Client: The target is a bacterial indolepyruvate ferredoxin oxidoreductase: MPNDIKLRIFCTGVGGQGTLLATRLLGEAAMAAGFMAQVSETHGMAQRGGVVESTLVLGALSSPIISLGEADILIGFEVLETFRSLNRCHANTLVVTNIGVNVPYTVATGQTTYPPVAEMLNILQDSVGRLIGLNANDLALQAGSALAVNMVLLGALLSTGRLPFEPEILVKVVQTHTPSKHLTTNLQAFNLGREAAMTLTAAPIHK

The starting minibinder is: MKVKGYIVGYRLYLPLKNGRYRYVDLRDLDIVFVDEDNNEIDLDDVVKPVEAEILEDGVYDVTVRLDGKKYKFIAEVDV

Backbone model:
Amino acid sequence: MPNDIKLRIFCTGVGGQGTLLATRLLGEAAMAAGFMAQVSETHGMAQRGGVVESTLVLGALSSPIISLGEADILIGFEVLETFRSLNRCHANTLVVTNIGVNVPYTVATGQTTYPPVAEMLNILQDSVGRLIGLNANDLALQAGSALAVNMVLLGALLSTGRLPFEPEILVKVVQTHTPSKHLTTNLQAFNLGREAAMTLTAAPIHK
Amino acid sequence: MKVKGYIVGYRLYLPLKNGRYRYVDLRDLDIVFVDEDNNEIDLDDVVKPVEAEILEDGVYDVTVRLDGKKYKFIAEVDV
């Protein structure tokens, strides 16, 4: 039974990056593959400059809530938000993160600092099981739209082999849920993310 | 030896001598950060660099500057 598999996916970013759509597309793919899937959107947007959080849980889990330390996969749409979500991760978590900078408004208030990206990535690398960082801002622009960061990150996630269903299912869901006028751009962004993450995976990972 | 760490929410990340990071939960330390009106600061959205001096493996003398105040305390992480 597909529902013997349990997977908790936490997604975080800032407003306008398509975080919620990405989570919903993953949920659609999971359901098409025969999984029970629960999507939850959590919005703590006051004080945080439009931070968006959403979750997807697969399998016979009793709640769509992901507690501290319980995320199997973290998808970070903005690298500072990824870094701030470390308390959702554990030593075996897969993190797929955009490393392109989209500075949150809260940085301007002086209560929060935007650390150098390399330092955040070093701490992430030490704290989780696997880290895939790619400049999804740049790849989305190469595909034709800054708004396609979510498609880049979905493609990157797919390339990791971590999803418990055939890759073609997610590809089909992206194709069928994209309006025709955005289809070329969204598929290109998805493929660029997939290719970029495959190149990173092919690097010396057997150290 | 001086090192750089980070407060990320309620976690204090500090580097071991081998360069790998570990953390301690600030709520497990007997310390409270306050604003200029002496109200406890909610750290949920805070990311701040901190200075630390290594005293021995996994033990640090930590300096935090937050909301115009300076705090010094000892922190220990698992090595």

How does it sit?

Consultant: Its strands lie against target helices and loops. Binder Tyr6, Val8, Tyr13, Tyr21 and Val47 cover a hydrophobic patch including target Phe83, Leu86, Pro115 and Ile123. Binder Lys4 pairs with target Glu119, and binder Asp45 with target Arg48 and Arg84. All structures and binding changes here are computed, not measured.

Client: What does Tyr21Trp + Ile31Val do to the binder?

Consultant: Tyr21 touches target Ile123 and makes a backbone hydrogen bond to Asp126; Ile31 has no steady contact. The mutant is a predicted gain and becomes the reference that further substitutions build on. Trp21 keeps that bond and spreads across target Asn122, Ile123 and Asp126. Its larger ring probably helps, though neither substitution is tested alone.

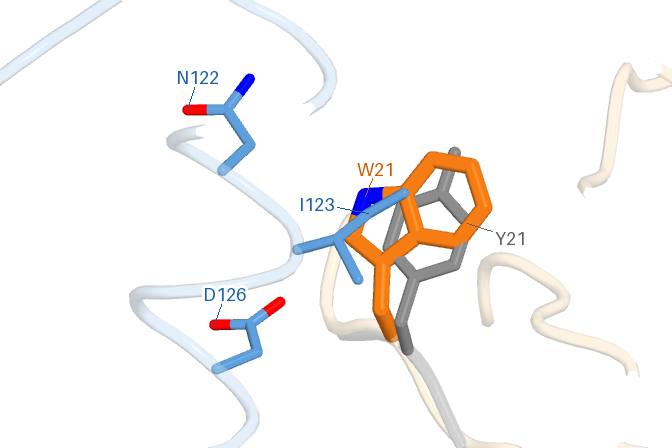
Tyr21Trp, with the old side chain gray, the new one orange, and target Asn122, Ile123 and Asp126 blue. Here and below, any dashes link polar atoms that lie close in one sampled model; the text goes by what most predictions agree on, which may be fewer bonds.

Client: And Tyr6Asn + Arg20Tyr + Val47Leu?

Consultant: Tyr6 hydrogen-bonds to target Glu119, Arg20 pairs with target Asp126, and Val47 rests against target Leu80, Phe83 and Pro115. The modelled interaction gets much weaker. No reliable pose emerges, but removing both a packing ring and a salt bridge could be costly.

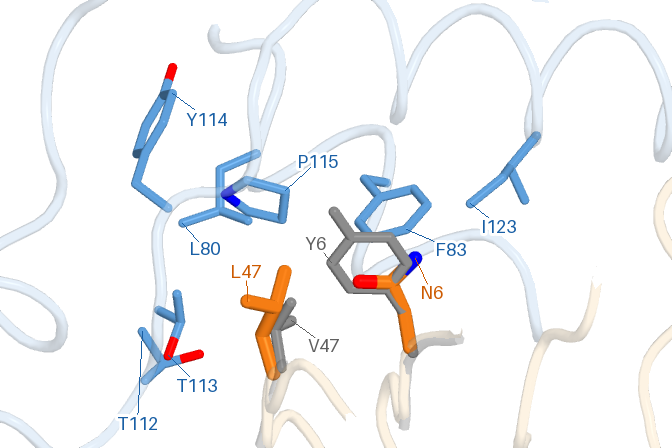
Val47Leu and Tyr6Asn overlaid on the reference pose, near target Phe83, Pro115 and Ile123.

Client: What about Val8Leu + Val47His?

Consultant: Both valines touch target Phe83, and Val47's backbone bonds to target Thr112 and Thr113. This pair is expected to hurt. The binder shifts: Leu8 meets target Phe83 and Leu86, while His47 gives up the old contacts for target Arg84. The bulkier side chains may fit poorly.

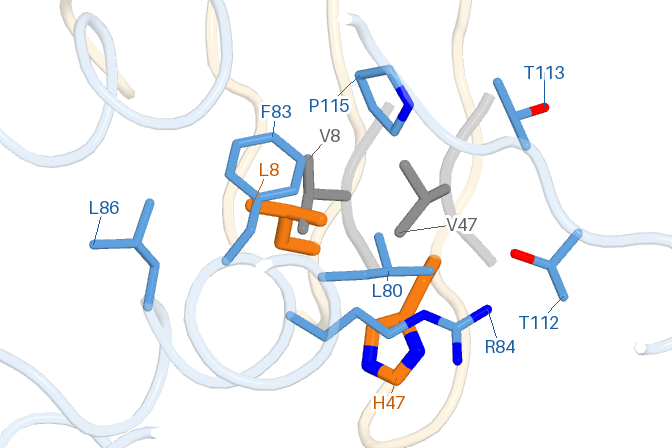
Val47His and Val8Leu near target Phe83, Arg84, Leu86 and Thr113.

Client: How does Val8Ile + Trp21Arg + Lys69Ile fare?

Consultant: Val8 touches target Phe83 and Arg84, Trp21 covers the target's Ile123 helix, and Lys69 has no steady partner. The predicted loss is large. Ile8 adds target Leu86 and Arg21 pairs with target Asp126, but binder Arg20 loses its own bridge there. A new charge pair apparently cannot replace the broad ring, although the other substitutions may contribute.

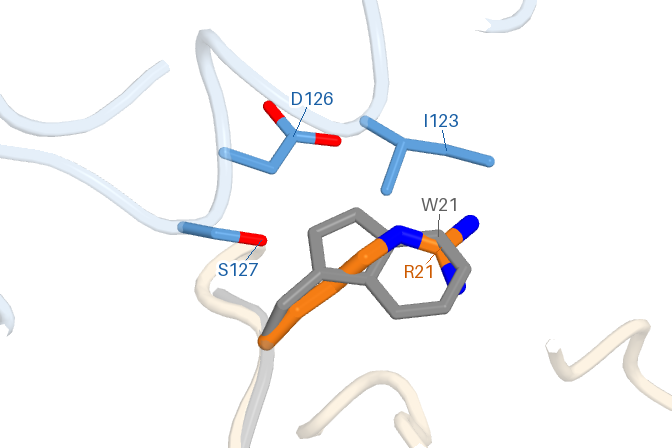
Trp21Arg near target Ile123, Asp126 and Ser127, with the reference overlaid on the new pose.

Client: And Val8His + Arg20Gly + Asp44Tyr + Val47Ser?

Consultant: The valines cover target Phe83, Arg20 bridges to target Asp126, and Asp44 has no stable contact. Predicted binding falls sharply, with no trustworthy placement. Polar replacements for both valines plausibly leave the hydrophobic patch poorly covered.

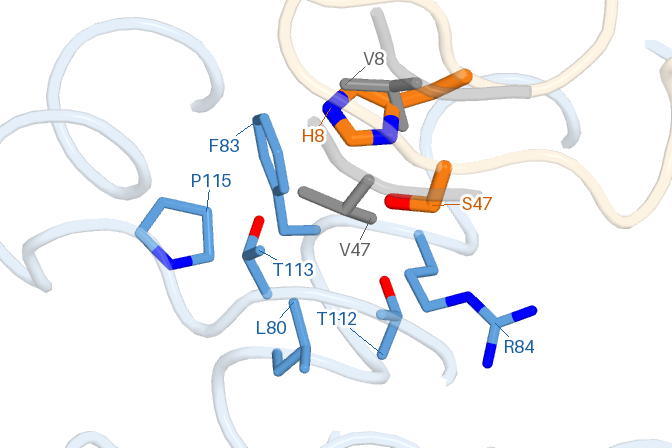
Val47Ser and Val8His near target Leu80, Phe83, Arg84 and Pro115.

Client: What happens with Arg11Asn + Trp21Val?

Consultant: Arg11 bonds to the backbone of target Leu86 and lies against Asn87; Trp21 spans target Asn122, Ile123 and Asp126. The modelled interaction gets weaker. Asn11 only grazes target Asn87, and Val21 misses target Asn122, suggesting that both lack reach.

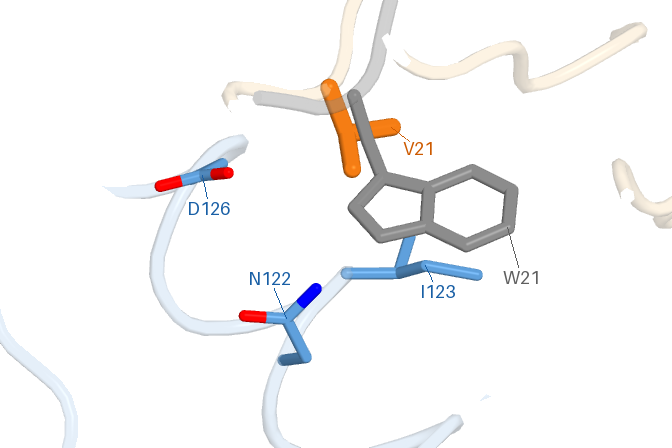
Trp21Val beside target Asn122, Ile123 and Asp126.

Client: And Arg11His + Trp21Glu, at the same positions?

Consultant: Again, the arginine holds target Leu86's backbone and the tryptophan covers target Ile123. This is expected to hurt badly. The pose is uncertain, but Glu21 might repel target Asp126, and histidine may be too short for the backbone bond.

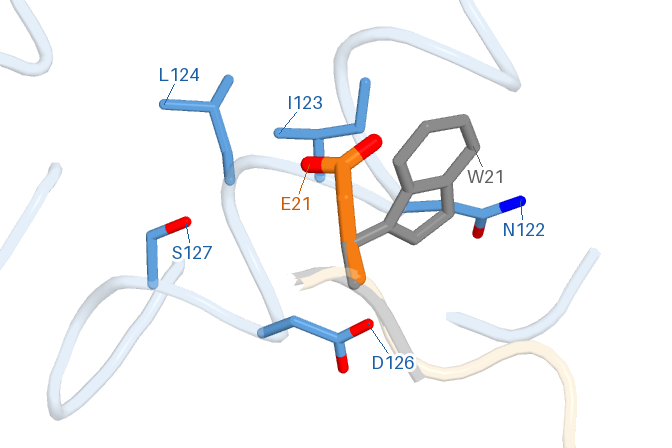
Trp21Glu overlaid on the reference pose, near target Asn122, Ile123 and Asp126.

Client: What does Lys4Glu + Val8Asp do?

Consultant: Lys4 pairs with target Glu119, while Val8 sits against target Phe83 and Arg84. The result is a large predicted loss, without a dependable pose. Likely causes are like charges facing each other and the cost of burying a carboxylate against an aromatic ring.

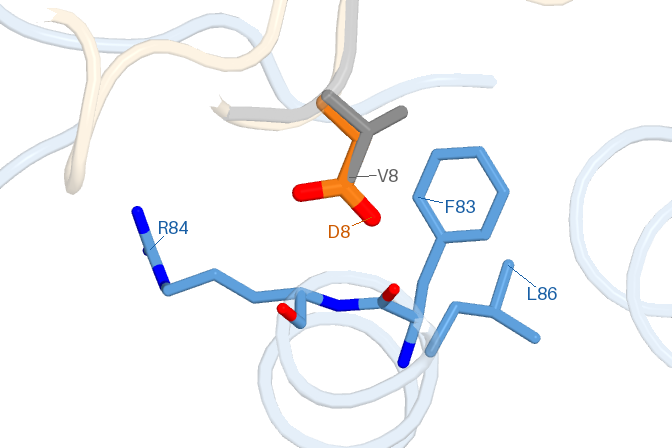
Val8Asp overlaid on the reference pose, near target Phe83, Arg84 and Leu86.

Client: How about Arg20Lys + Trp21Arg?

Consultant: Both old residues touch target Asp126, Arg20 through a salt bridge. The modelled interaction weakens greatly. Arg21 takes over the bridge but lacks the contact with target Asn122, and Lys20 hardly reaches the aspartate. Position 21 again seems to need aromatic surface more than charge.

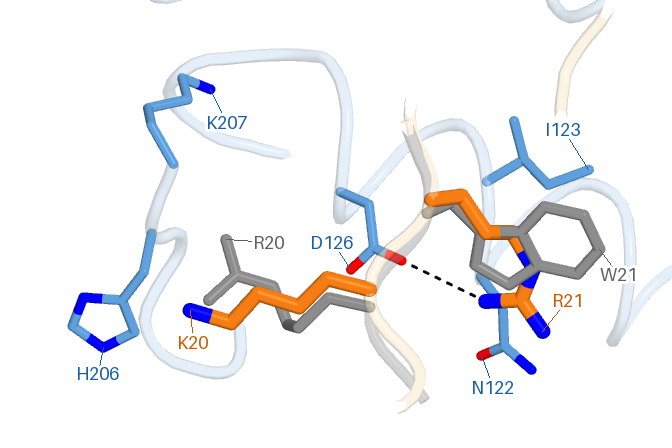
Trp21Arg and Arg20Lys near target Asn122, Ile123 and Asp126.

Client: And Tyr13Phe + Lys17Leu + Ile54Met + Tyr71Gln?

Consultant: Only Tyr13 steadily touches the target, at Leu86 and Ile123. The combination is expected to help, and all four enter the reference. Phe13 keeps both contacts. Binder Tyr6 regains target Phe83, binder Arg11 adds a bond to target Cys89's backbone, and binder Trp21 reaches target Glu119, while binder Lys4 and Arg20 lose their salt bridges. Dropping the hydroxyl may suit this nonpolar spot, but the credit cannot be separated.

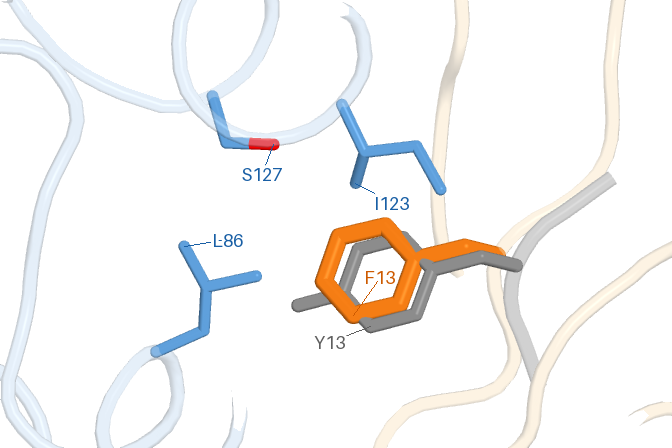
Tyr13Phe beside target Leu86, Ile123 and Ser127.

Client: What about Arg20Lys + Asn38Asp + Asp78Pro?

Consultant: Arg20 now simply rests against target Asp126; the others have no steady contacts. This is a predicted gain, making the mutant the reference. Lys20 keeps that contact, and binder Asp44 gains a salt bridge with target Arg88. The bridge may help, though which substitution encourages it is unclear.

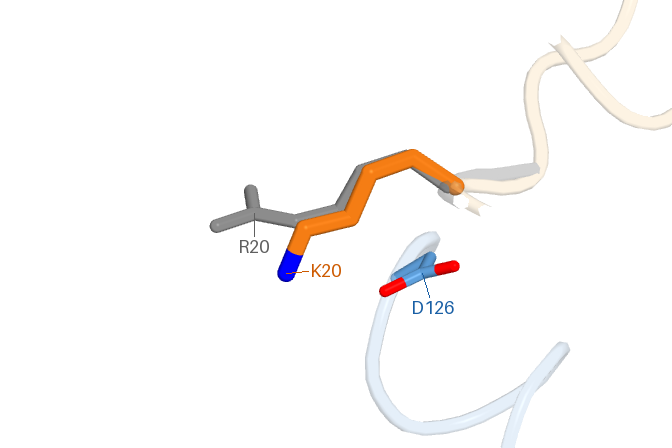
Arg20Lys beside target Asp126.

Client: How does Leu14Val + Trp21Arg + Asp45Ala fare?

Consultant: Leu14 has no steady partner, Trp21 lies along the target helix from Glu119 to Asp126, and Asp45 touches target Met45 and pairs with target Arg48. A large loss is predicted, and no convincing pose forms. Removing the ring and the salt bridge may loosen two separate anchors.

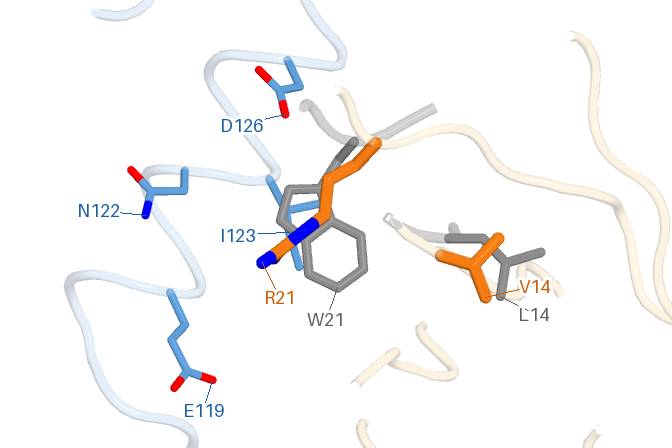
Trp21Arg and Leu14Val, with target Glu119, Asn122, Ile123 and Asp126.

Client: And Lys4Thr + Asn18Ser + Tyr23His + Lys48Val?

Consultant: Lys4 just brushes target Glu119; the rest make no lasting contact. The set is expected to hurt. Thr4 loses that faint touch, but the contacts otherwise offer little explanation.

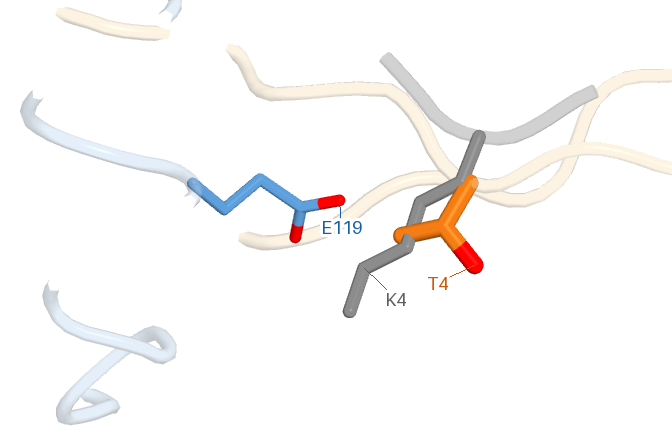
Lys4Thr near target Glu119.

Client: What happens with Phe13Tyr + Arg22Tyr?

Consultant: Phe13 sits against target Leu86 and Ile123, and Arg22 grazes target Asp126. The modelled interaction gets far weaker. Tyr13 keeps the packing, Tyr22 has no steady contact, and binder Asp44 loses its bonds to target Asn87 and Arg88. Either the restored hydroxyl or the lost positive charge could be responsible.

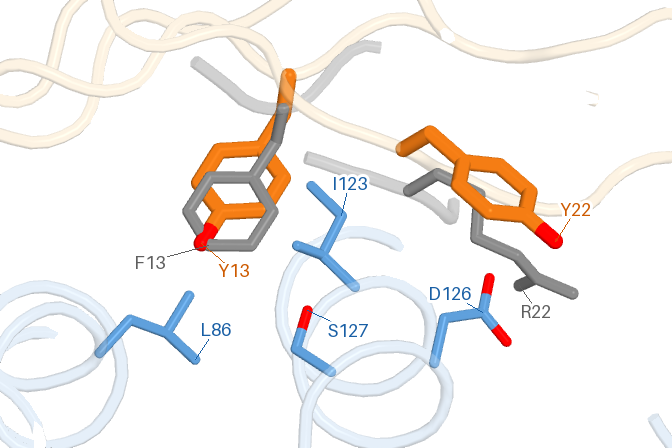
Phe13Tyr and Arg22Tyr, with target Leu86, Ile123 and Asp126.

Client: And Gly9Ile + Arg11Leu?

Consultant: Gly9 skims target Asn87, while Arg11 bonds to the backbone of target Leu86 and Cys89. The predicted loss is large, leaving the pose unresolved. Leucine's side chain cannot donate those hydrogen bonds, and isoleucine may crowd the binder's loop.

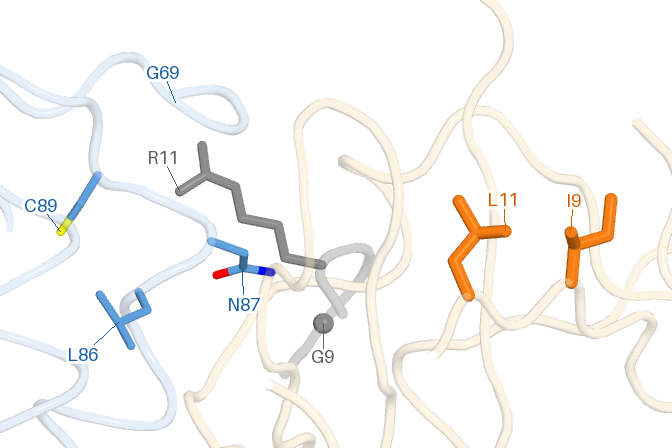
Arg11Leu and Gly9Ile overlaid on the reference pose, near target Leu86, Asn87 and Cys89.

Client: Which design comes out best?

Consultant: The one carrying Tyr13Phe + Lys17Leu + Arg20Lys + Tyr21Trp + Ile31Val + Asn38Asp + Ile54Met + Tyr71Gln + Asp78Pro, a large predicted gain over the start, with a confidently modelled interface: MKVKGYIVGYRLFLPLLNGKWRYVDLRDLDVVFVDEDDNEIDLDDVVKPVEAEMLEDGVYDVTVRLDGKKQKFIAEVPV

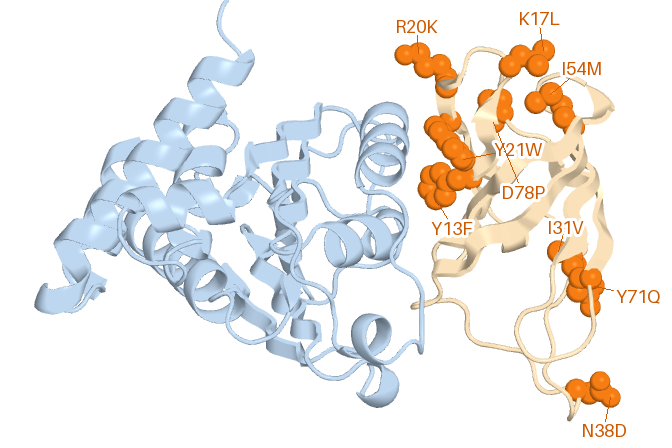
The final complex, with the target pale blue, the binder pale orange and side chains that differ from the start as orange spheres.

Client: So what does this target want from a binder?

Consultant: The predictions favor aromatics around target Ile123, namely binder Tyr6, Phe13 and Trp21, and compact hydrophobic Val8 and Val47 against target Phe83. Around that core, they favor binder Arg11 donating hydrogen bonds to the target backbone, lysine or arginine at binder position 20 beside target Asp126, and binder Asp44 and Asp45 facing target Arg88 and Arg48, respectively.

Since every mutant combines substitutions, these preferences are inferences. Still, the predictions argue against charged or small residues at binder position 21, polar or bulkier ones at 8 and 47, and shorter replacements for Arg11.